# Fitting a minibinder to a 4Fe-4S binding protein

Let's begin with a threonine. It sits in a loop of our target, a 4Fe-4S binding protein from Methanonatronarchaeum, and offers both its backbone and its side chain for hydrogen bonding. Facing it is a helical minibinder of 71 residues. Nobody has measured binding here: every structure and outcome is a computational prediction.

The target sequence: MSGDVSQIKVDMESCRGCRRCEVVCSWEKSQLFGEKGVTNPRRSGVKVKSDEKDGFYSPLVCDQCTSKDCLEVCDAGAIEIDSGVVIVDFDLCSGCGACTDVCDKIWLDPEYEVAVKCDLCGDGEPRCVDACKHGVLRCV

The starting binder: SLLERIIKMIEKDEVDSEMFRMVERLLKTIKNEKEVKKYVSLLKKAIKKSKDLMVRMNINWVINMVLDHLQ

Modelled complex:
Amino acid sequence: MSGDVSQIKVDMESCRGCRRCEVVCSWEKSQLFGEKGVTNPRRSGVKVKSDEKDGFYSPLVCDQCTSKDCLEVCDAGAIEIDSGVVIVDFDLCSGCGACTDVCDKIWLDPEYEVAVKCDLCGDGEPRCVDACKHGVLRCV
Amino acid sequence: SLLERIIKMIEKDEVDSEMFRMVERLLKTIKNEKEVKKYVSLLKKAIKKSKDLMVRMNINWVINMVLDHLQ
Repeated sequence: MSGDVSQIKVDMESCRGCRRCEVVCSWEKSQLFGEKGVTNPRRSGVKVKSDEKDGFYSPLVCDQCTSKDCLEVCDAGAIEIDSGVVIVDFDLCSGCGACTDVCDKIWLDPEYEVAVKCDLCGDGEPRCVDACKHGVLRCV
Repeated sequence: SLLERIIKMIEKDEVDSEMFRMVERLLKTIKNEKEVKKYVSLLKKAIKKSKDLMVRMNINWVINMVLDHLQ
């Protein structure tokens, strides 16, 4: 049986904009920088895009795409594949932002000056999926 | 108050887009560091009252939104 998750799928039509996914993701990401028990809008690997005109919301999160443009543009070698998952190595990341120019699911953390993206929580149990009450985010 | 309403919504797990719109309205009232300190103090008191992890996460998120507002 595979408990491994290879990507997160988004059903944006069900999203209600509660942003729980952002909050729990930031809690996980903050721990990577030694900030335990912290949630922070600056370091989330998922962000909810809103269209106020129509009231639509959509979580933007890395889907582990096949093109991997982010990996190709990273001159620092910080974006790598670890056990089948595209991740950012914060020790190698220079903060240059090239990956954010080619992918709208990666953001720069202005405090630590590194790229932040979903890494499936490192253990294949995405907390954002567990936090979503409307079935918007699901594991595949 | 608006802040008290936001805290109560979080404590009842009524975290939704309306709650975040209320947070944005709260942020617009912040003109100086005195108001930041006031809101953060009240939010920290609310965290201390709760054992619920999700409540603490959501309140901490709002604290950081308030702290970041004046940069």

Helix 4 of the binder lies along that threonine, T39, and the target helix carrying E22, V23 and W27. Binder helix 2 and the loop before it meet target G17 through R20, Y57 and K133. We compare each design with the best so far, which we call the parent sequence.

## 1. D13G + V15W

Both changes fall in the loop before helix 2. Binder D13 and V15 hydrogen-bond through their backbones to target R20, and D13 forms salt bridges with target R20 and K133.

Computed binding goes down, and the binder has no reliable placement. Losing the acid may be responsible, but we cannot separate that from the added bulk of tryptophan.

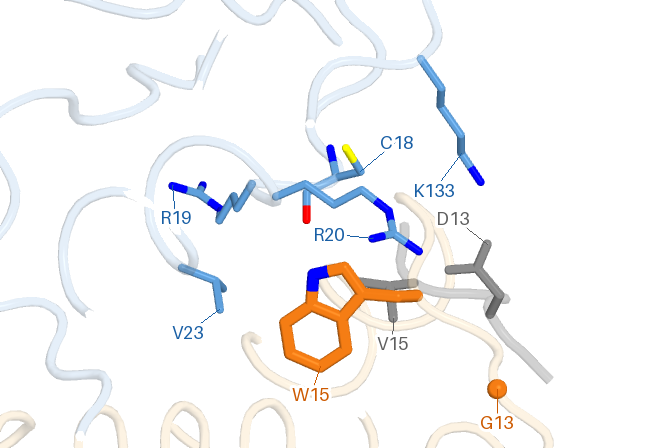
D13G + V15W near target R19, R20 and K133, with old side chains in gray, new ones in orange and target residues in blue. These views use one predicted model apiece and draw its polar contacts as dashes; the text follows the consensus of the predictions, so the two can differ.

## 2. S17N

Binder S17, in helix 2, rests against target G17 and Y57.

With asparagine, the design is a poorer predicted binder. N17 gains a hydrogen bond to target Y57 but loses the contact with G17. Perhaps only a small side chain can settle so close to that glycine.

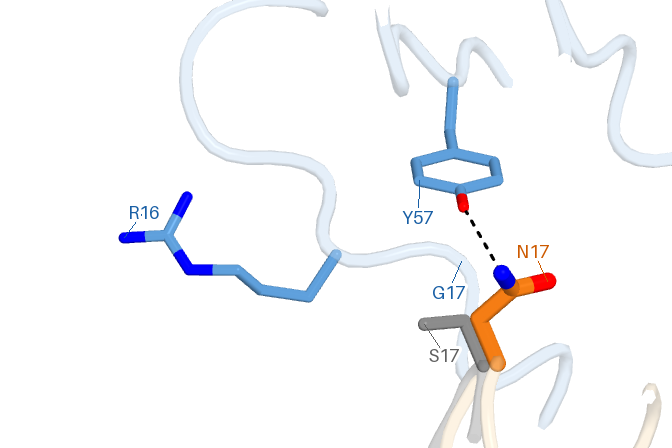
S17N beside target R16, G17 and Y57.

## 3. M22A

Further along helix 2, binder M22 has no consistent contact with the target.

Trimming it to alanine is predicted to diminish binding, and the docking becomes uncertain. The contacts don't explain this, though the methionine might support the binder's own fold.

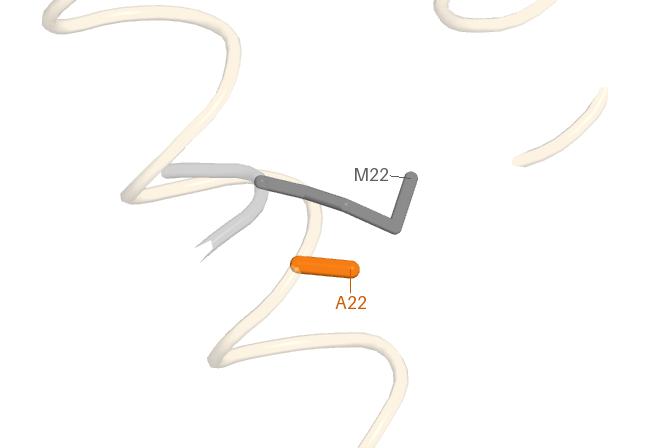
M22A, with no target residue close enough to draw.

## 4. D13F + S17H

Here rings replace binder D13, which pairs with target R20 and K133, and binder S17, which touches target G17 and Y57.

Predicted affinity decreases sharply, leaving no trustworthy arrangement to inspect. Lost charge at one position and crowding at the other are both plausible causes.

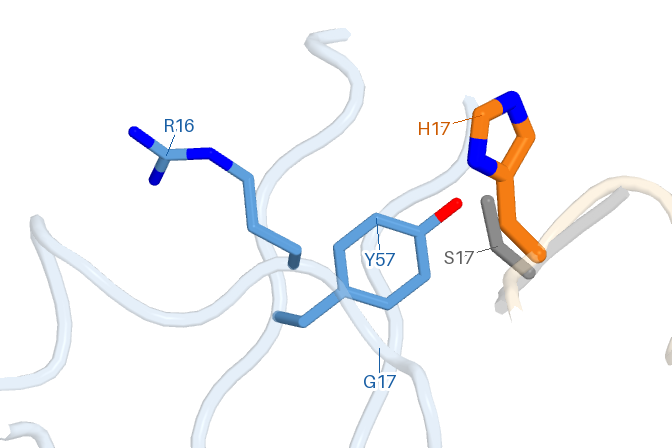
S17H, laid onto the parent's pose, near target R16, G17 and Y57.

## 5. N64Q

Now to helix 4, where binder N64 hydrogen-bonds to the backbone of target T39 and leans on N40. Glutamine keeps the amide and adds one carbon.

This is a far poorer predicted binder, with no settled position on the target. A bond to backbone needs the right distance and angle, and the longer side chain probably overshoots.

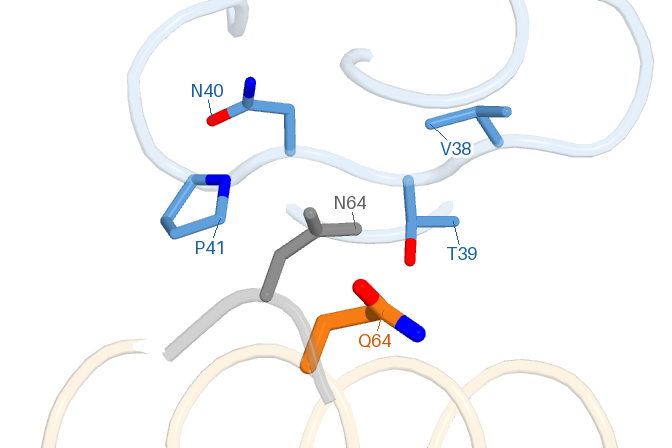
N64Q alongside target V38, T39, N40 and P41.

## 6. D13Y

We return to binder D13, the salt-bridge partner of target R20 and K133, and change it alone.

Computed binding goes down steeply, and the new contacts cannot be read with confidence. Every design so far without this aspartate has lost ground, which suggests that a small acid suits this basic patch.

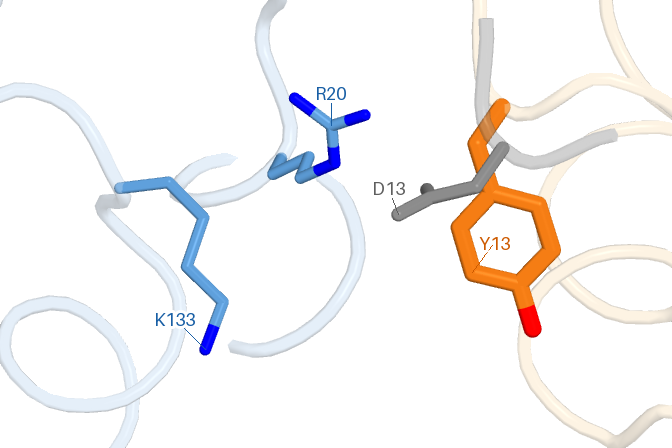
D13Y with target R20 and K133.

## 7. W61V

Binder W61 nestles among target E22, V23, S26, T39, N40 and P41, and its backbone hydrogen-bonds to T39.

Valine is expected to hurt binding badly. The complex is no longer well defined, presumably because a short, branched side chain cannot fill the space between the target's helix and loop.

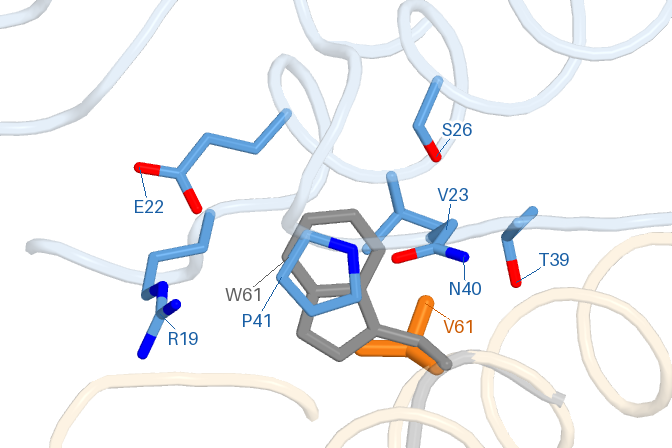
W61V, laid onto the parent's pose, among target E22, V23, T39 and P41.

## 8. T29S

This change removes a methyl group from binder T29, a helix 2 residue without a lasting target contact.

Predicted affinity decreases. S29 also stays off the target, while binder V15 and M54 lose their contacts with target R20. The effect looks indirect, perhaps a shift in how the binder's helices sit together.

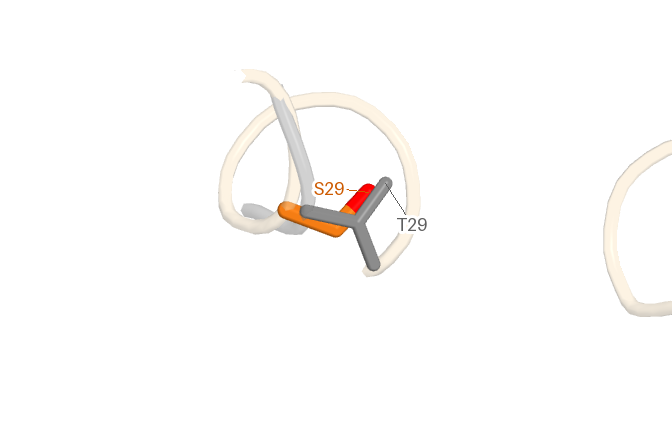
T29S, with no target residue within drawing range.

## 9. M57Q + W61L

Binder M57 lies against target W27 and T39, while W61, a turn along, spans target V23 and P41. Both bond to T39 through their backbones.

Together the changes are predicted to diminish binding greatly, and no dependable binding mode emerges. Both reduce nonpolar surface in the middle of the interface, so either could be responsible.

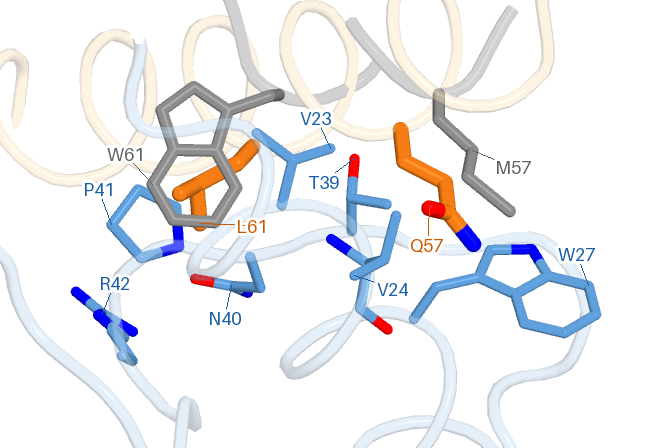
M57Q + W61L, laid onto the parent's pose, near target V23, W27, T39 and P41.

## 10. W61R

Arginine brings length and positive charge to the spot where binder W61 touches target E22, V23 and P41.

The result is a much poorer predicted binder, whose position is uncertain. You might imagine a salt bridge with target E22, but a flexible, charged chain seems a poor substitute for a ring against valine and proline.

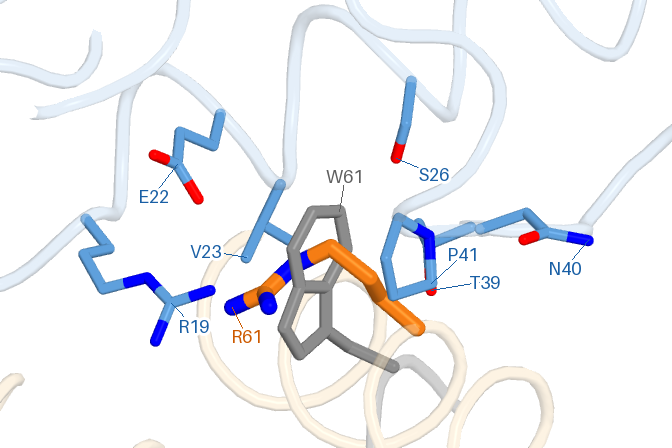
W61R, laid onto the parent's pose, near target R19, E22, V23 and P41.

## 11. M54F + W61N

Binder M54 covers target R20, V23 and V24. It gains a ring, while binder W61, between target V23 and P41, becomes a small amide.

Predicted affinity decreases a great deal, with no credible docking. The other changes at position 61 make asparagine the likelier cause, but M54F is never tested alone.

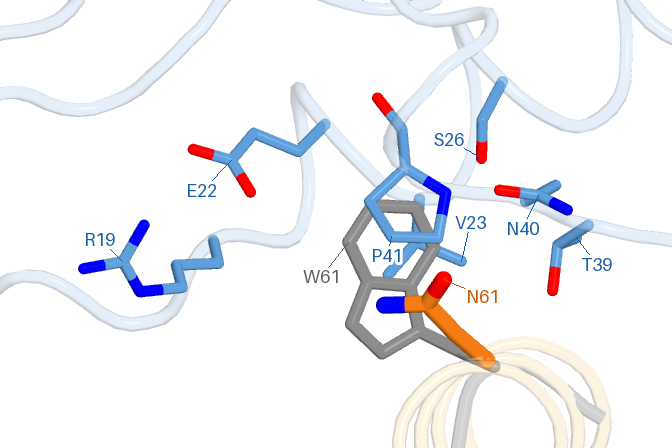
W61N among target E22, V23, T39 and P41.

## 12. D68N

Near the end of helix 4, binder D68 forms a salt bridge with target R42. Asparagine keeps the shape and removes the charge.

Computed binding goes up, and D68N joins the parent sequence. N68 hydrogen-bonds to target N40 and R42 and rests against the arginine. Elsewhere, binder L53 reaches target W27 and binder M57 and N58 reach target V23, while binder D13 lets go of R20 and K133. An amide can both donate and accept hydrogen bonds, which may seat helix 4 better than the salt bridge does.

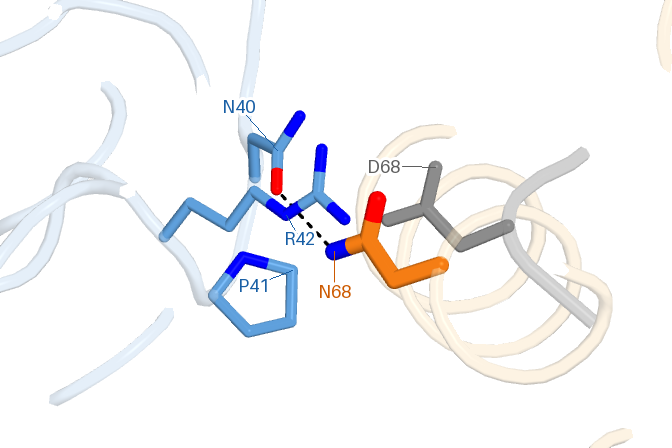
D68N beside target N40, P41 and R42.

## 13. N68H

Histidine now replaces that new binder asparagine, the partner of target N40 and R42.

The change is expected to hurt binding severely, and the binder's placement becomes doubtful. Histidine can also donate and accept hydrogen bonds, so size and geometry probably matter too.

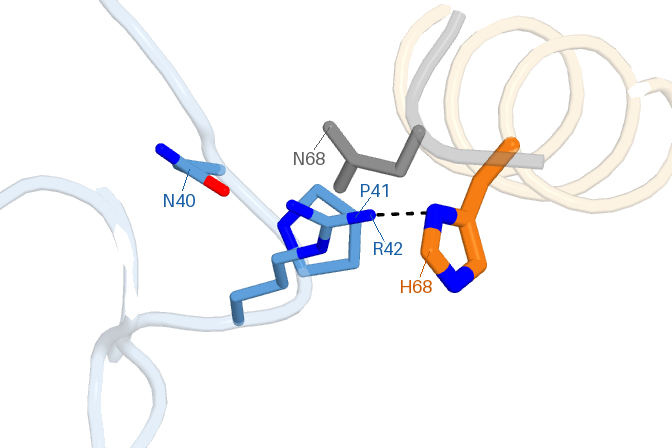
N68H with target N40, P41 and R42.

## 14. N64F + N68L

Two binder amides turn hydrophobic: N64, bonded to the backbone of target T39, and N68, bonded to target N40 and R42.

Computed binding goes far down, without a clear bound arrangement. Neither new side chain can supply those hydrogen bonds, a likely reason, though we cannot divide the blame.

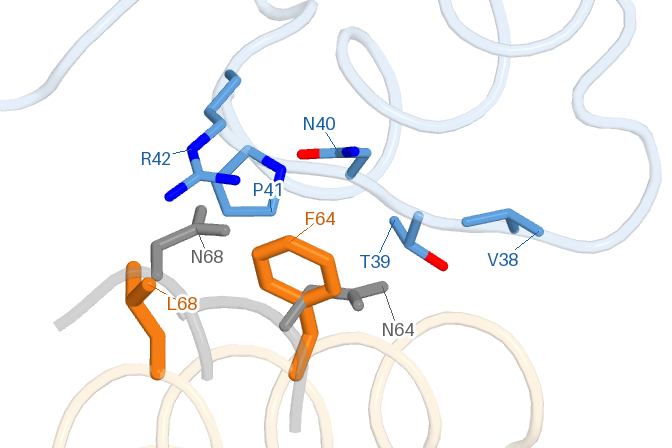
N64F + N68L along target T39, N40, P41 and R42.

## 15. M65R

In the current parent sequence, binder M65 on helix 4 touches target P41.

With arginine, predicted affinity is essentially unchanged, and the parent keeps methionine. R65 still meets P41 but comes near the like charge of target R19. Its long stem apparently does the methionine's job, with no evident benefit from the charge.

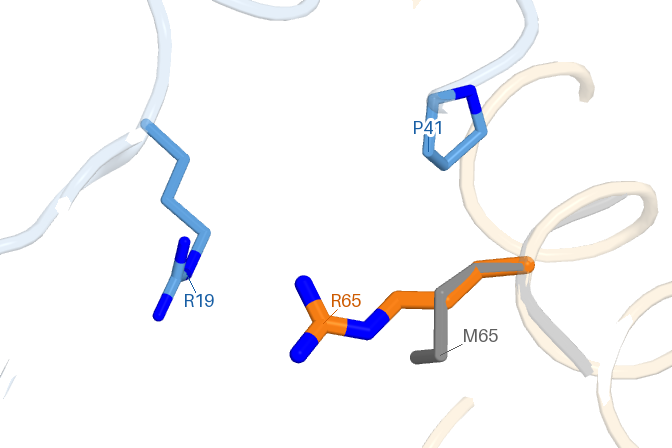
M65R near target R19 and P41.

## 16. N60T + W61F

Binder N60 hydrogen-bonds to target T39, including its backbone. Its neighbour W61 currently touches target R19, E22, V23, T39, N40 and P41.

This pair is predicted to boost binding, and both changes enter the parent sequence. F61 keeps the tryptophan's contacts, including the backbone bond to T39, except for target R19, which binder M65 picks up. T60 only grazes T39. Phenylalanine plausibly preserves the flat aromatic face that earlier replacements lack, but neither change can claim the gain alone.

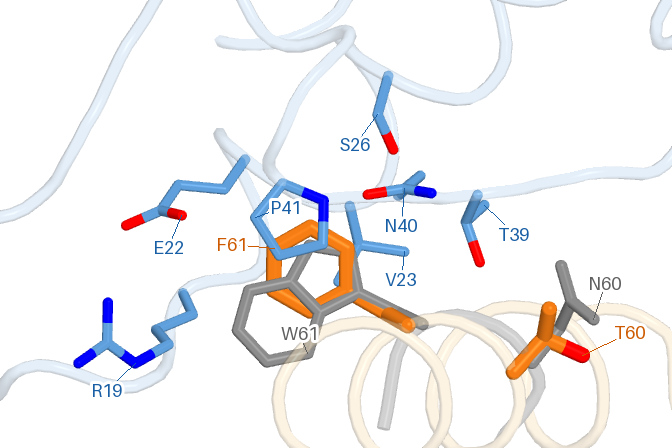
N60T + W61F among target E22, V23, T39, N40 and P41.

## 17. F20Y

Binder F20, in helix 2, touches target C18 and R19 in the starting design but has no persistent contact in the present parent. Tyrosine adds a hydroxyl.

The design is a better predicted binder, so F20Y is carried forward. Y20 lies against target C18 and R19, and binder D13 and V15 regain their bonds to target R20. Meanwhile binder N58 leaves target V23, and M65 leaves target R19. The more polar ring may suit this charged edge and steady the nearby loop, although no hydrogen bond from it to the target appears.

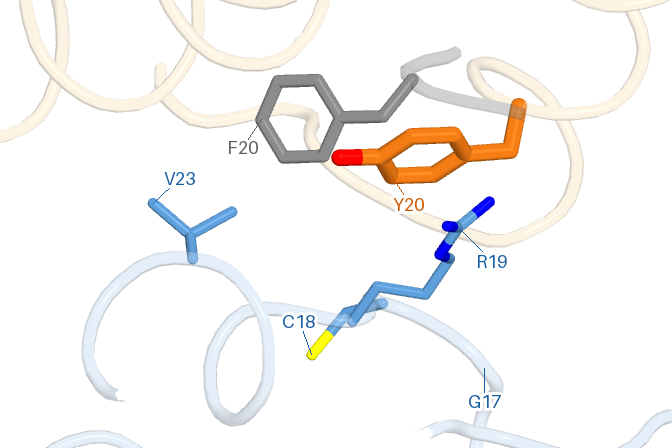
F20Y, with the old binder laid onto the new pose, beside target G17, C18, R19 and V23.

## 18. F61D

Aspartate replaces binder F61, which sits among target E22, V23, T39, N40 and P41.

Predicted affinity decreases drastically, and the binder finds no convincing position. The likely costs are a missing ring and a negative charge next to target E22.

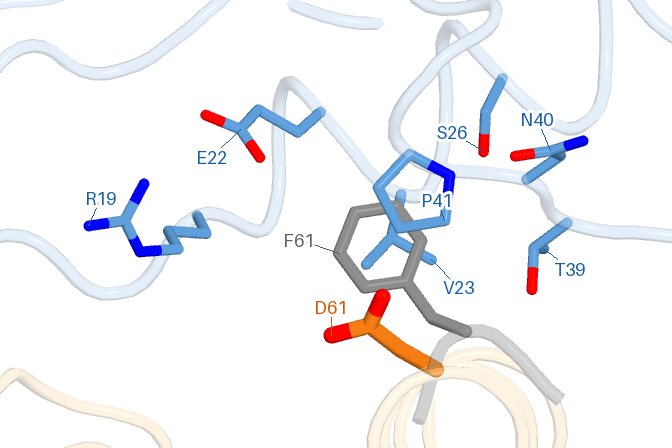
F61D among target E22, V23, T39 and P41.

## What the target wants

The best design is design 17, which carries F20Y + N60T + W61F + D68N. It is a far better predicted binder than the start, and its interface is modelled with confidence.

Its sequence: SLLERIIKMIEKDEVDSEMYRMVERLLKTIKNEKEVKKYVSLLKKAIKKSKDLMVRMNITFVINMVLNHLQ

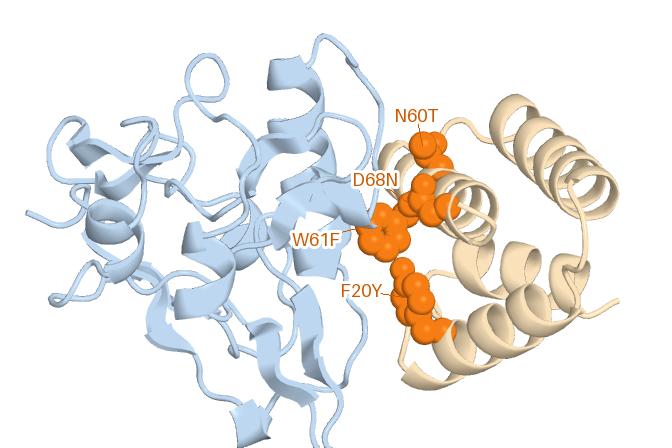
The whole final complex, with the target pale blue, the binder pale orange and the side chains that differ from the start as orange spheres.

So we come back to target T39. In this complex it is surrounded by binder M57, T60, F61 and N64, with M57 also covering target V23, V24 and W27. The predictions favor an aromatic ring at binder position 61, with phenylalanine doing best alongside threonine at 60. They favor asparagine at 64 and 68, where short amides bond to target T39, N40 and R42. Position 65, against target P41, accepts methionine or arginine.

On the other side of the site, they favor aspartate at binder position 13 for target R20, serine at 17 for target G17 and Y57, and tyrosine at 20 for target C18 and R19.

They argue against aliphatic, small polar or charged residues at binder position 61, larger or greasier substitutes for the two asparagines, and a ring in place of D13. They also favor keeping binder M22 and T29, since trimming either lowers computed binding even though neither is in steady contact with the target.